The target is the ribosomal protein S18-alanine N-acetyltransferase from Methanopyri: MTGAEGVRYTDRYGNPILVRRAKKSDLPRITEIEELAFPKSPYPTYVFLWNLSCNPEGFLVAERCGEVAGYIIFETRPLSGEGHIVSIAVHPDHRRVGVGTVLMAEAERRIAEAGYDVVRLEVRESNFGARRFYERLGYRPERRVPRYYDDGETAIVMVKELRRDEEASPSRRVDR

The starting design is a 63-residue minibinder: NSFFKGQKNLELKDEIFSTLHVIRQYSDDLGLIAKAMHIAKQAAKSDDEEELRKKLEEVKALQ

In silico complex, binder last:
Amino acid sequence: MTGAEGVRYTDRYGNPILVRRAKKSDLPRITEIEELAFPKSPYPTYVFLWNLSCNPEGFLVAERCGEVAGYIIFETRPLSGEGHIVSIAVHPDHRRVGVGTVLMAEAERRIAEAGYDVVRLEVRESNFGARRFYERLGYRPERRVPRYYDDGETAIVMVKELRRDEEASPSRRVDR
Amino acid sequence: NSFFKGQKNLELKDEIFSTLHVIRQYSDDLGLIAKAMHIAKQAAKSDDEEELRKKLEEVKALQ
């Protein structure tokens, strides 16, 4: 485990979670997580390789219990003035202990630090579990986009307004 | 010559994905973005240079 690169969180039970930038050696594990999370339509490996090279600050992993437990890909979009959650997945053995919450929280923190106060994402209309997860994190449905997914399913666009340090609490931050 | 073929295919994929990235930066049309994402996803699966050149033309036409 690399010493100085990550941000420390804790899971629901007090176990450490380290969030850090993804690296090339993570790819076999990330591919495994992707195939388990999205068995019908996993991203091909090139998607992850491209993000390592061209979006390294928006490609993070969470380490828990000595292994990579999940990943998140996000980006900032200067023209629209927003952050965007492109993809998130958690290994089945690490679900429901807070890994997804931690990944979202760190992505949102970095989006806020980059100067953006709005985050958007798309989720399948039928994916009620993911929709509830995002709602618990403060996302709200904004609109529907028919035929957004390859199989013709509607997307729900969800949006969250982030609190700025100046408006919420100047001393609130994660320092690890 | 699989070495040079592999390099050219990676260059084409890189250009396709960079084009998708630009489309996402300058568009609020989610239908257009979804189409561009579909093209890029298919390109990521391909090892055929001719198919990749077609996908590059398709995604650039969306700009």
């Amino acid at each position: 485990m690399t010493g100085a690169e990550g941000v420390r969180y804790t899971d629901r039970y007090g176990n450490p979670i380290l969030v850090r930038r993804a690296k090339k050696s993570d790819l076999p594990r990330i591919t495994e997580i992707e195939e388990l999370a999205f068995p019908k339509s996993p991203y091909p490996t090139y998607v992850f390789l491209w993000n390592l090279s061209c979006n390294p600050e928006g490609f993070l992993v969470a380490e828990r219990c000595g292994e990579v437990a999940g990943y998140i890909i996000f980006e900032t979009r200067p023209l629209s003035g927003e952050g965007h959650i492109v993809s998130i997945a958690v290994h089945p053995d690490h679900r429901r202990v807070g890994v997804g919450t931690v990944l979202m929280a760190e992505a949102e923190r970095r989006i806020a630090e980059a100067g953006y106060d709005v985050v958007r994402l798309e989720v399948r209309e039928s994916n009620f579990g993911a929709r509830r997860f995002y709602e618990r994190l403060g996302y709200r449905p904004e609109r529907r986009v028919p035929r957004y997914y390859d199989d013709g399913e509607t997307a729900i666009v969800m949006v969250k307004e982030l609190r700025r340090d100046e408006e919420a609490s100047p001393s609130r931050r994660v320092d690890r | 010559n699989s070495f040079f073929k592999g390099q050219k295919n990676l260059e084409l994929k890189d250009e396709i994905f960079s084009t998708l990235h630009v489309i996402r930066q300058y568009s609020d049309d989610l239908g257009l973005i979804a189409k561009a994402m579909h093209i890029a996803k298919q390109a990521a699966k391909s090892d055929d240079e001719e198919e990749l050149r077609k996908k590059l033309e398709e995604v650039k036409a969306l700009q």

The binder meets the site with two helices. Helix 1 runs past the target's Tyr46, Val47 and Trp50 to a strand where Glu75 and Arg77 put opposite charges close together. Helix 2 lies against the target's Val145, Tyr148 and Asp150 and reaches the loop holding Ser41 and Pro44. All structures and binding effects described here are computed, not measured.

The first candidate is R24K/Q25R, at the end of helix 1. The binder's Arg24 forms a salt bridge with the target's Glu75 while resting against the like-charged Arg77, and Gln25 touches target Pro78 and hydrogen-bonds to the backbone of Thr76. By the model, the candidate is more likely to bind, and it becomes the running best. Lys24 keeps the salt bridge and packs against both charged residues, while Arg25 stays on Pro78 and makes a backbone-to-backbone hydrogen bond with target Leu79. Either mutation could be responsible.

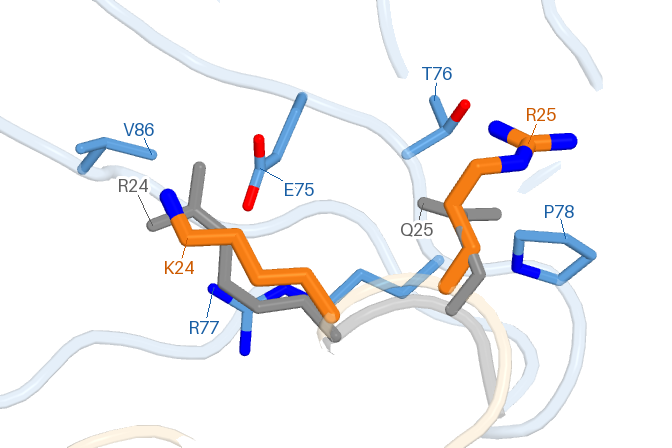
R24K/Q25R near target Glu75, Thr76, Arg77 and Pro78, with old side chains in gray, new ones in orange and target residues in blue. The close-ups each come from a single predicted structure, whose polar contacts are dashed; the discussion ignores those that don't recur across predictions.

K24R/R25L changes the same pair, replacing the lysine at target Glu75 and the arginine on Pro78. The model finds this far less likely to bind. Arg24 still pairs with Glu75, and Leu25 lies on Arg77 and Pro78 with the backbone bond to Leu79 intact. So little is lost that the contacts do not explain the drop.

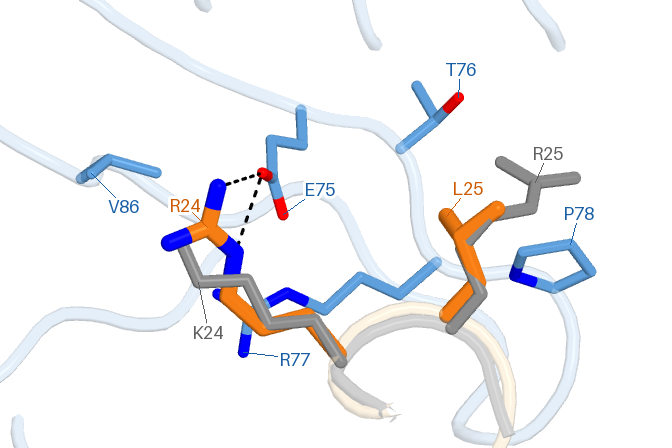
K24R/R25L beside target Glu75, Arg77 and Pro78.

In L20Y/H21R/K24R, the binder's Leu20 has no steady partner, His21 rests on target Trp50, and Lys24 holds the salt bridge. Binding is predicted to be less likely. Tyr20 finds no partner either, Arg21 keeps Trp50 and hydrogen-bonds to the backbone of target Cys54, and Arg24 retains Glu75. The added bond does not pay off, perhaps because arginine fits poorly beside the target's own Arg77, though no mutation is isolated here.

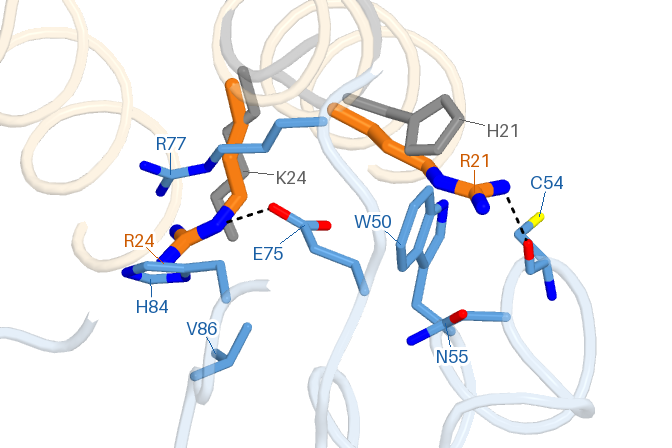
H21R and K24R with target Trp50, Cys54, Glu75 and Arg77.

K24D reverses the charge of the binder lysine lying between target Glu75 and Arg77. This candidate is far less likely to bind, by the model. Asp24 forms a salt bridge with Arg77, but it now sits close to the like-charged Glu75 and packs on neither. The two salt bridges are evidently not interchangeable, and the long lysine chain may matter along with its charge.

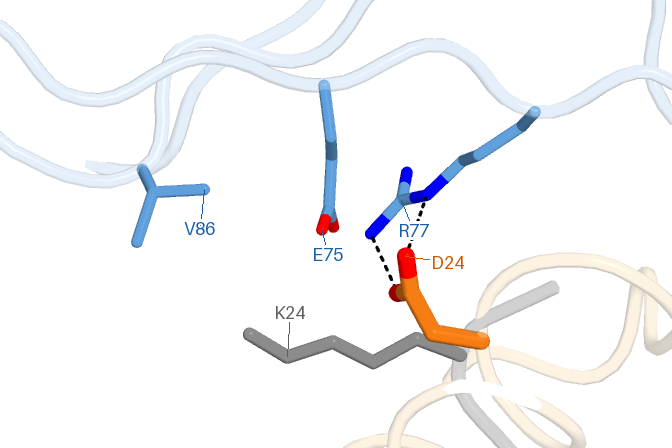
K24D with target Glu75, Arg77 and Val86.

F17L/A34G shrinks a residue on each helix. The binder's Phe17 covers target Tyr46, Val47 and Trp50, and Ala34 sits against Tyr148. The predicted chance of binding falls sharply. Leu17 no longer reaches Val47, and Gly34 only grazes Tyr148. Both probably give up nonpolar packing, and glycine also tends to destabilize a helix.

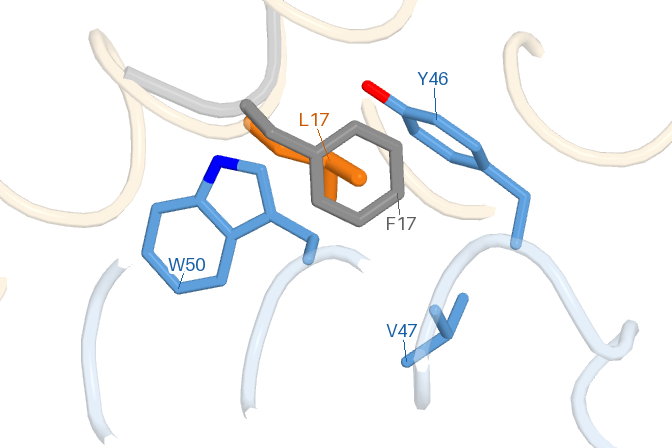
F17L against target Tyr46, Val47 and Trp50.

S18D alters a helix 1 serine that only brushes target Trp50. The model rates it more likely to bind, and it joins R24K/Q25R in the running best. Asp18 hydrogen-bonds to Trp50, presumably through the indole NH, a natural donor for a carboxylate. The binder's Lys13 and Asp14 also gain hydrogen bonds to target Tyr46, but the unsuccessful L20Y/H21R/K24R had those too, so the bond to Trp50 is the likelier cause.

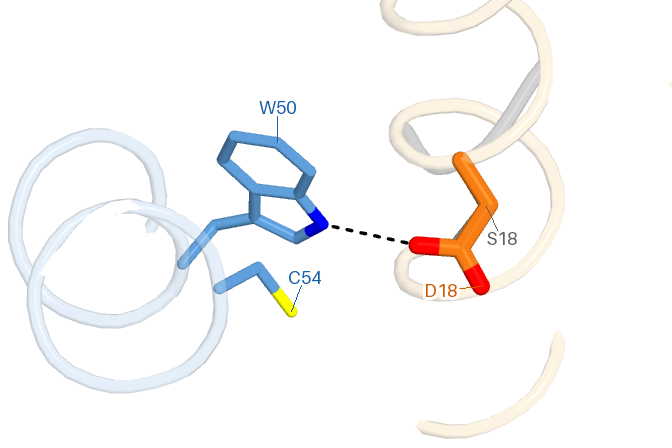
S18D next to target Trp50 and Cys54.

Next comes K24R/S27D, which replaces the lysine paired with target Glu75 and a binder loop serine that skims Leu79 and Ser80. It comes out much less likely to bind in the model. Arg24 keeps the salt bridge but loses its packing on Arg77, and Asp27 hardly meets Leu79. Arginine at 24 is again a suspect, although the new charge in the loop may share the blame.

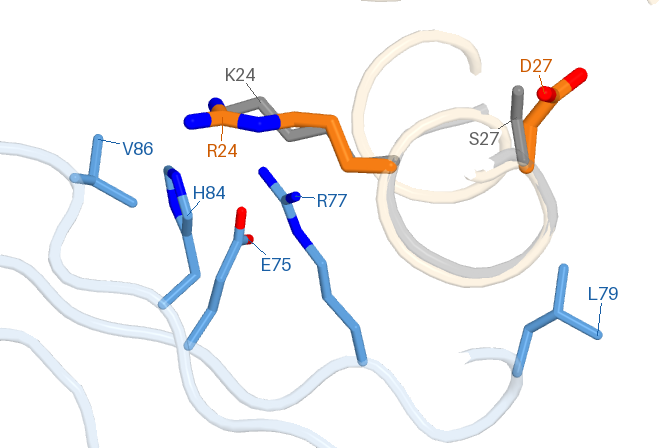
K24R/S27D near target Glu75, Arg77 and Leu79.

H38N replaces the helix 2 histidine that packs on target Asp150 and hydrogen-bonds to it. The modelled likelihood of binding is about the same, and the running best keeps His38. Asn38 stays against Asp150 without the hydrogen bond, which suggests that this bond contributes little.

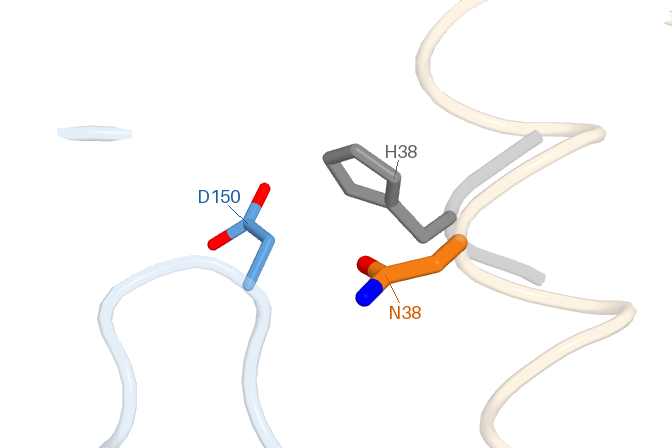
H38N beside target Asp150.

L10R/A34Y changes the binder leucine lying on target Tyr46 and the alanine lying on Tyr148. By the model, binding becomes less likely. Tyr34 spreads over target Glu122, Val145, Tyr148 and Val157 and hydrogen-bonds to Glu122, but Arg10 scarcely touches Tyr46, and the binder's Ala44 loses that ring as well. The loss around Tyr46 may outweigh the gain, or the bulky tyrosine may shift helix 2.

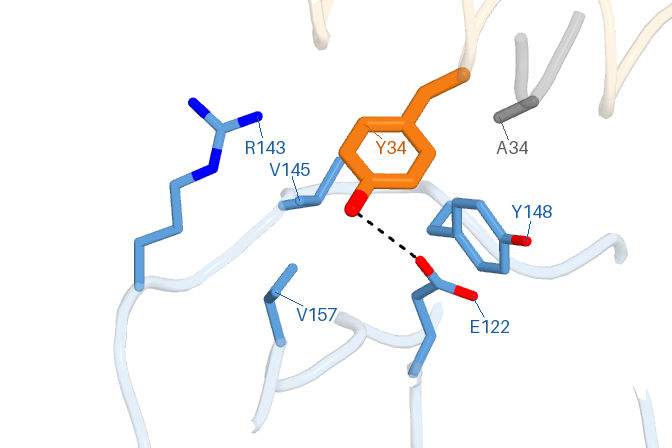
A34Y among target Glu122, Val145, Tyr148 and Val157.

F17V/R25M replaces the phenylalanine over target Tyr46, Val47 and Trp50, along with the arginine that here touches Pro78 and bonds to the backbone at Thr76 and Leu79. The model makes this candidate far less likely to bind. Val17 misses Val47, the binder's Leu10 comes off Tyr46, and Met25 packs on Arg77 and Pro78 with neither hydrogen bond. Helix 1 seems to loosen at both ends.

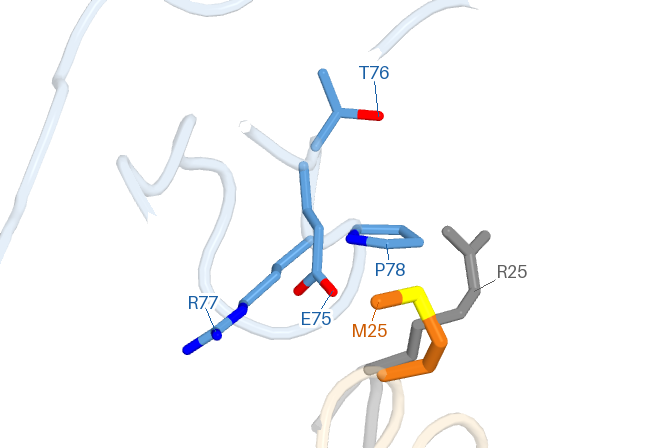
R25M with target Thr76, Arg77 and Pro78.

K41H/A44L moves to the far end of helix 2, where Lys41 lies on target Tyr43 and Ala44 on Pro44 and Tyr46. The pair is predicted to be less likely to bind. His41 hydrogen-bonds to target Asp150 and Leu44 extends to Val47, but His41 leaves Tyr43 and the binder's Lys45 leaves Pro44. One possibility is that leucine holds the helix away from this loop.

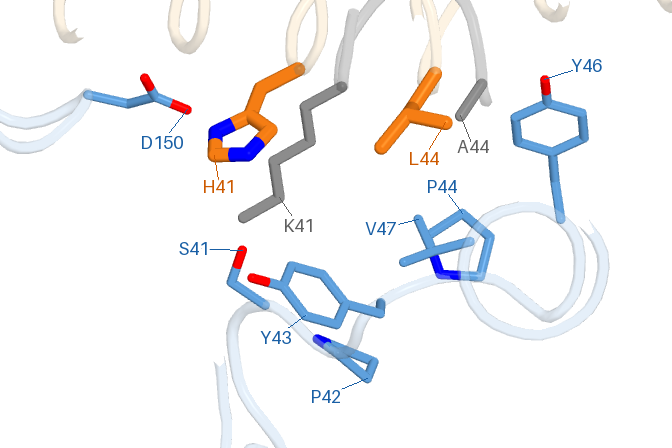
K41H/A44L with target Tyr43, Pro44, Tyr46, Val47 and Asp150.

D18E/L30H lengthens the aspartate bonded to target Trp50 and replaces a helix 2 leucine that lies loosely near Arg143, Val145 and their neighbors. Here the model judges binding less likely. His30 packs on Arg143 and hydrogen-bonds to it, while Glu18 loses the bond to Trp50. Since glutamate keeps the charge, the result fits the idea that position 18 depends on aspartate's exact reach, though His30 could also carry a cost.

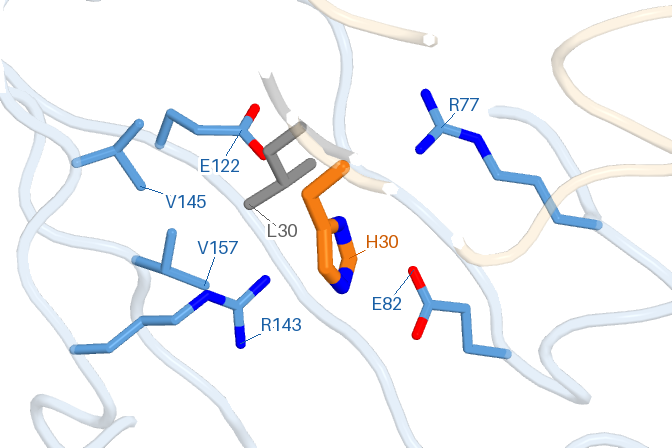
L30H near target Glu122, Arg143, Val145 and Val157.

E11Q/G31L/M37Q changes three little-used binder positions: Glu11 and Gly31 have no steady contact, and Met37 just brushes target Tyr148. This candidate is more likely to bind, by the model, and all three mutations pass into the running best. Leu31 packs on target Val145, Gln37 hydrogen-bonds to Tyr148, and Gln11 remains free. Leucine in place of glycine plausibly both covers a nonpolar spot and steadies helix 2, but this candidate cannot apportion the credit.

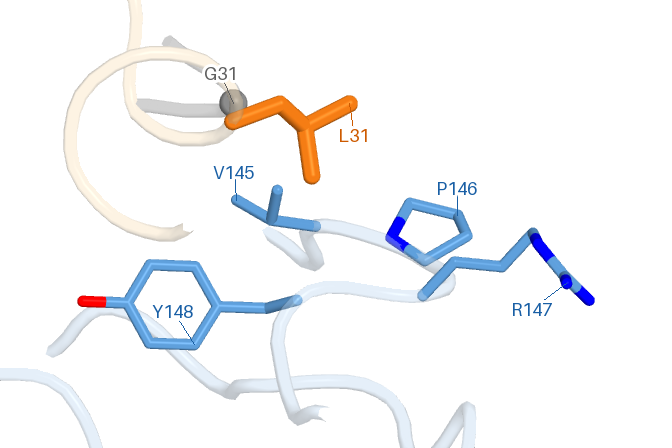
G31L against target Val145, Pro146, Arg147 and Tyr148.

D14Y puts a ring in place of the binder aspartate that hydrogen-bonds to target Tyr46 through both backbone and side chain. The model sees essentially no change in the chance of binding, so Asp14 stays. Tyr14 keeps the backbone bond and reaches target Cys54, but the side-chain bond goes, as do Asp18's bond to Trp50 and Ala44's contact with Tyr46. Gains and losses appear to cancel.

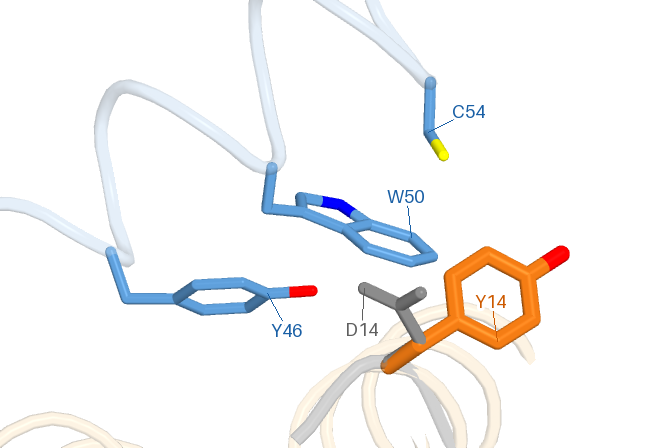
D14Y with target Tyr46, Trp50 and Cys54.

K24Q removes the charge from the binder residue that packs on target Glu75 and Arg77 and pairs with the former. The result is less likely to bind, according to the model. Gln24 still touches Glu75 and hydrogen-bonds to it, but no longer lies on Arg77. Escaping the nearby positive charge apparently does not make up for the lost salt bridge and packing.

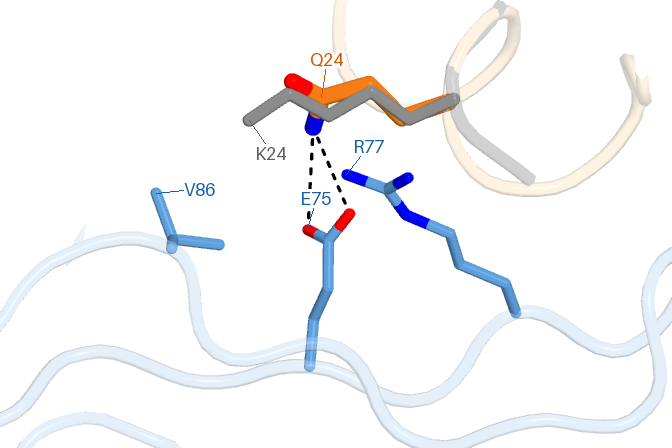
K24Q with target Glu75, Arg77 and Val86.

F17V/R25E/K41R alters three separate contact points. The binder's Phe17 covers the patch around target Trp50, Arg25 meets Pro78 and Leu79, and Lys41 now hydrogen-bonds to Ser41 while lying on Tyr43 and Pro44. Binding is far less likely by the model, which cannot place this binder on the target with confidence. There are thus no new contacts to interpret, though the earlier candidate with Val17 also fared badly.

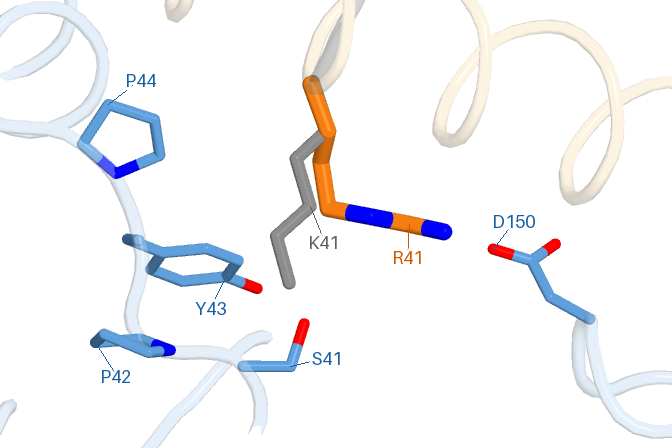
K41R, laid onto the earlier design's pose, near target Ser41, Tyr43, Pro44 and Asp150.

K24Q/L31G combines the change to the lysine at target Glu75 with removal of the leucine on Val145. The predicted likelihood of binding drops steeply. Gln24 hydrogen-bonds to Glu75 and this time rests on Arg77, while Gly31 has no steady contact. The loss is larger than with K24Q alone, which argues that Leu31 contributes through packing, helix stability or both.

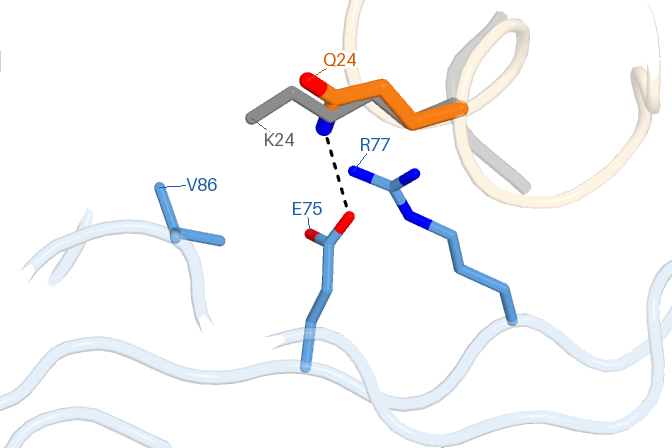
K24Q beside target Glu75 and Arg77.

K24N/L30M/L31M again replaces the salt-bridging lysine, together with the loosely placed Leu30 and the Leu31 on target Val145. The model considers it much less likely to bind. Asn24 makes hydrogen bonds with Glu75 and Arg77 but no salt bridge. Met30 settles on target Glu122, Val145 and Val157, while Met31 only skims Val145. The new packing probably cannot offset what is given up at 24 and 31.

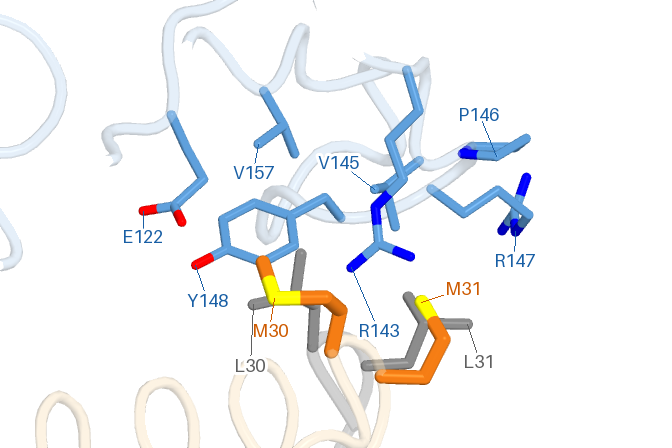
L30M/L31M with target Glu122, Val145, Pro146, Arg147 and Val157.

K13R/F17S/A34G changes the binder lysine on target Tyr46, the phenylalanine over Tyr46, Val47 and Trp50, and the alanine on Tyr148. By the model, it is far less likely to bind. Arg13 stays on Tyr46 and adds a backbone hydrogen bond, but Ser17 touches only Trp50 and Gly34 all but loses Tyr148. As with F17L/A34G, stripped nonpolar packing is the likely cause.

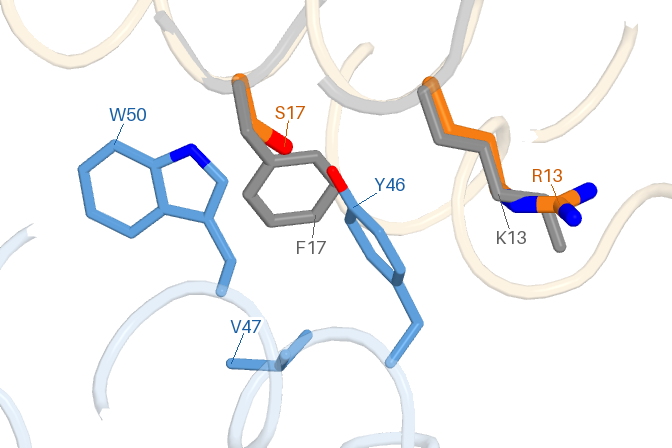
K13R and F17S against target Tyr46, Val47 and Trp50.

The best design overall carries E11Q/S18D/R24K/Q25R/G31L/M37Q. The model finds it far more likely to bind than the start and is confident of its interface.

Its sequence is: NSFFKGQKNLQLKDEIFDTLHVIKRYSDDLLLIAKAQHIAKQAAKSDDEEELRKKLEEVKALQ

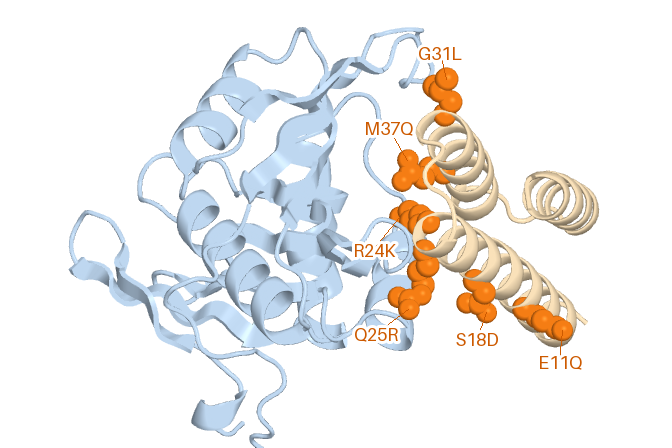
The final complex, with the target in pale blue, the binder in pale orange and the side chains that differ from the start as orange spheres.

On helix 1, the predictions favor a large aromatic residue at binder position 17, spanning the target's Tyr46, Val47 and Trp50, with Leu10, Lys13, Asp14 and His21 around it. Every candidate with a smaller residue at 17 is far less likely to bind in the model, although each carries other mutations. Single mutations give firmer support to aspartate at 18, bonded to target Trp50, and to lysine at 24, paired with Glu75 and lying along Arg77. Arginine is the preferred residue of those tried at 25, beside target Pro78, though it is never tested alone.

On helix 2, the predictions favor leucine at 31 on target Val145, alanine at 34 and a hydrogen-bonding glutamine at 37 against Tyr148, and the retained Lys41, Ala44 and Lys45 along the loop around Pro44. Binder positions 14 and 38 tolerate the substitutions tried. The things to avoid are shrinking Phe17, putting an acidic or neutral residue or even arginine at 24, and placing glycine at 31 or 34. Larger residues at 34 and 44 make new contacts without improving their candidates' predicted binding, so this target seems to reward filling unused positions while leaving the existing packing intact.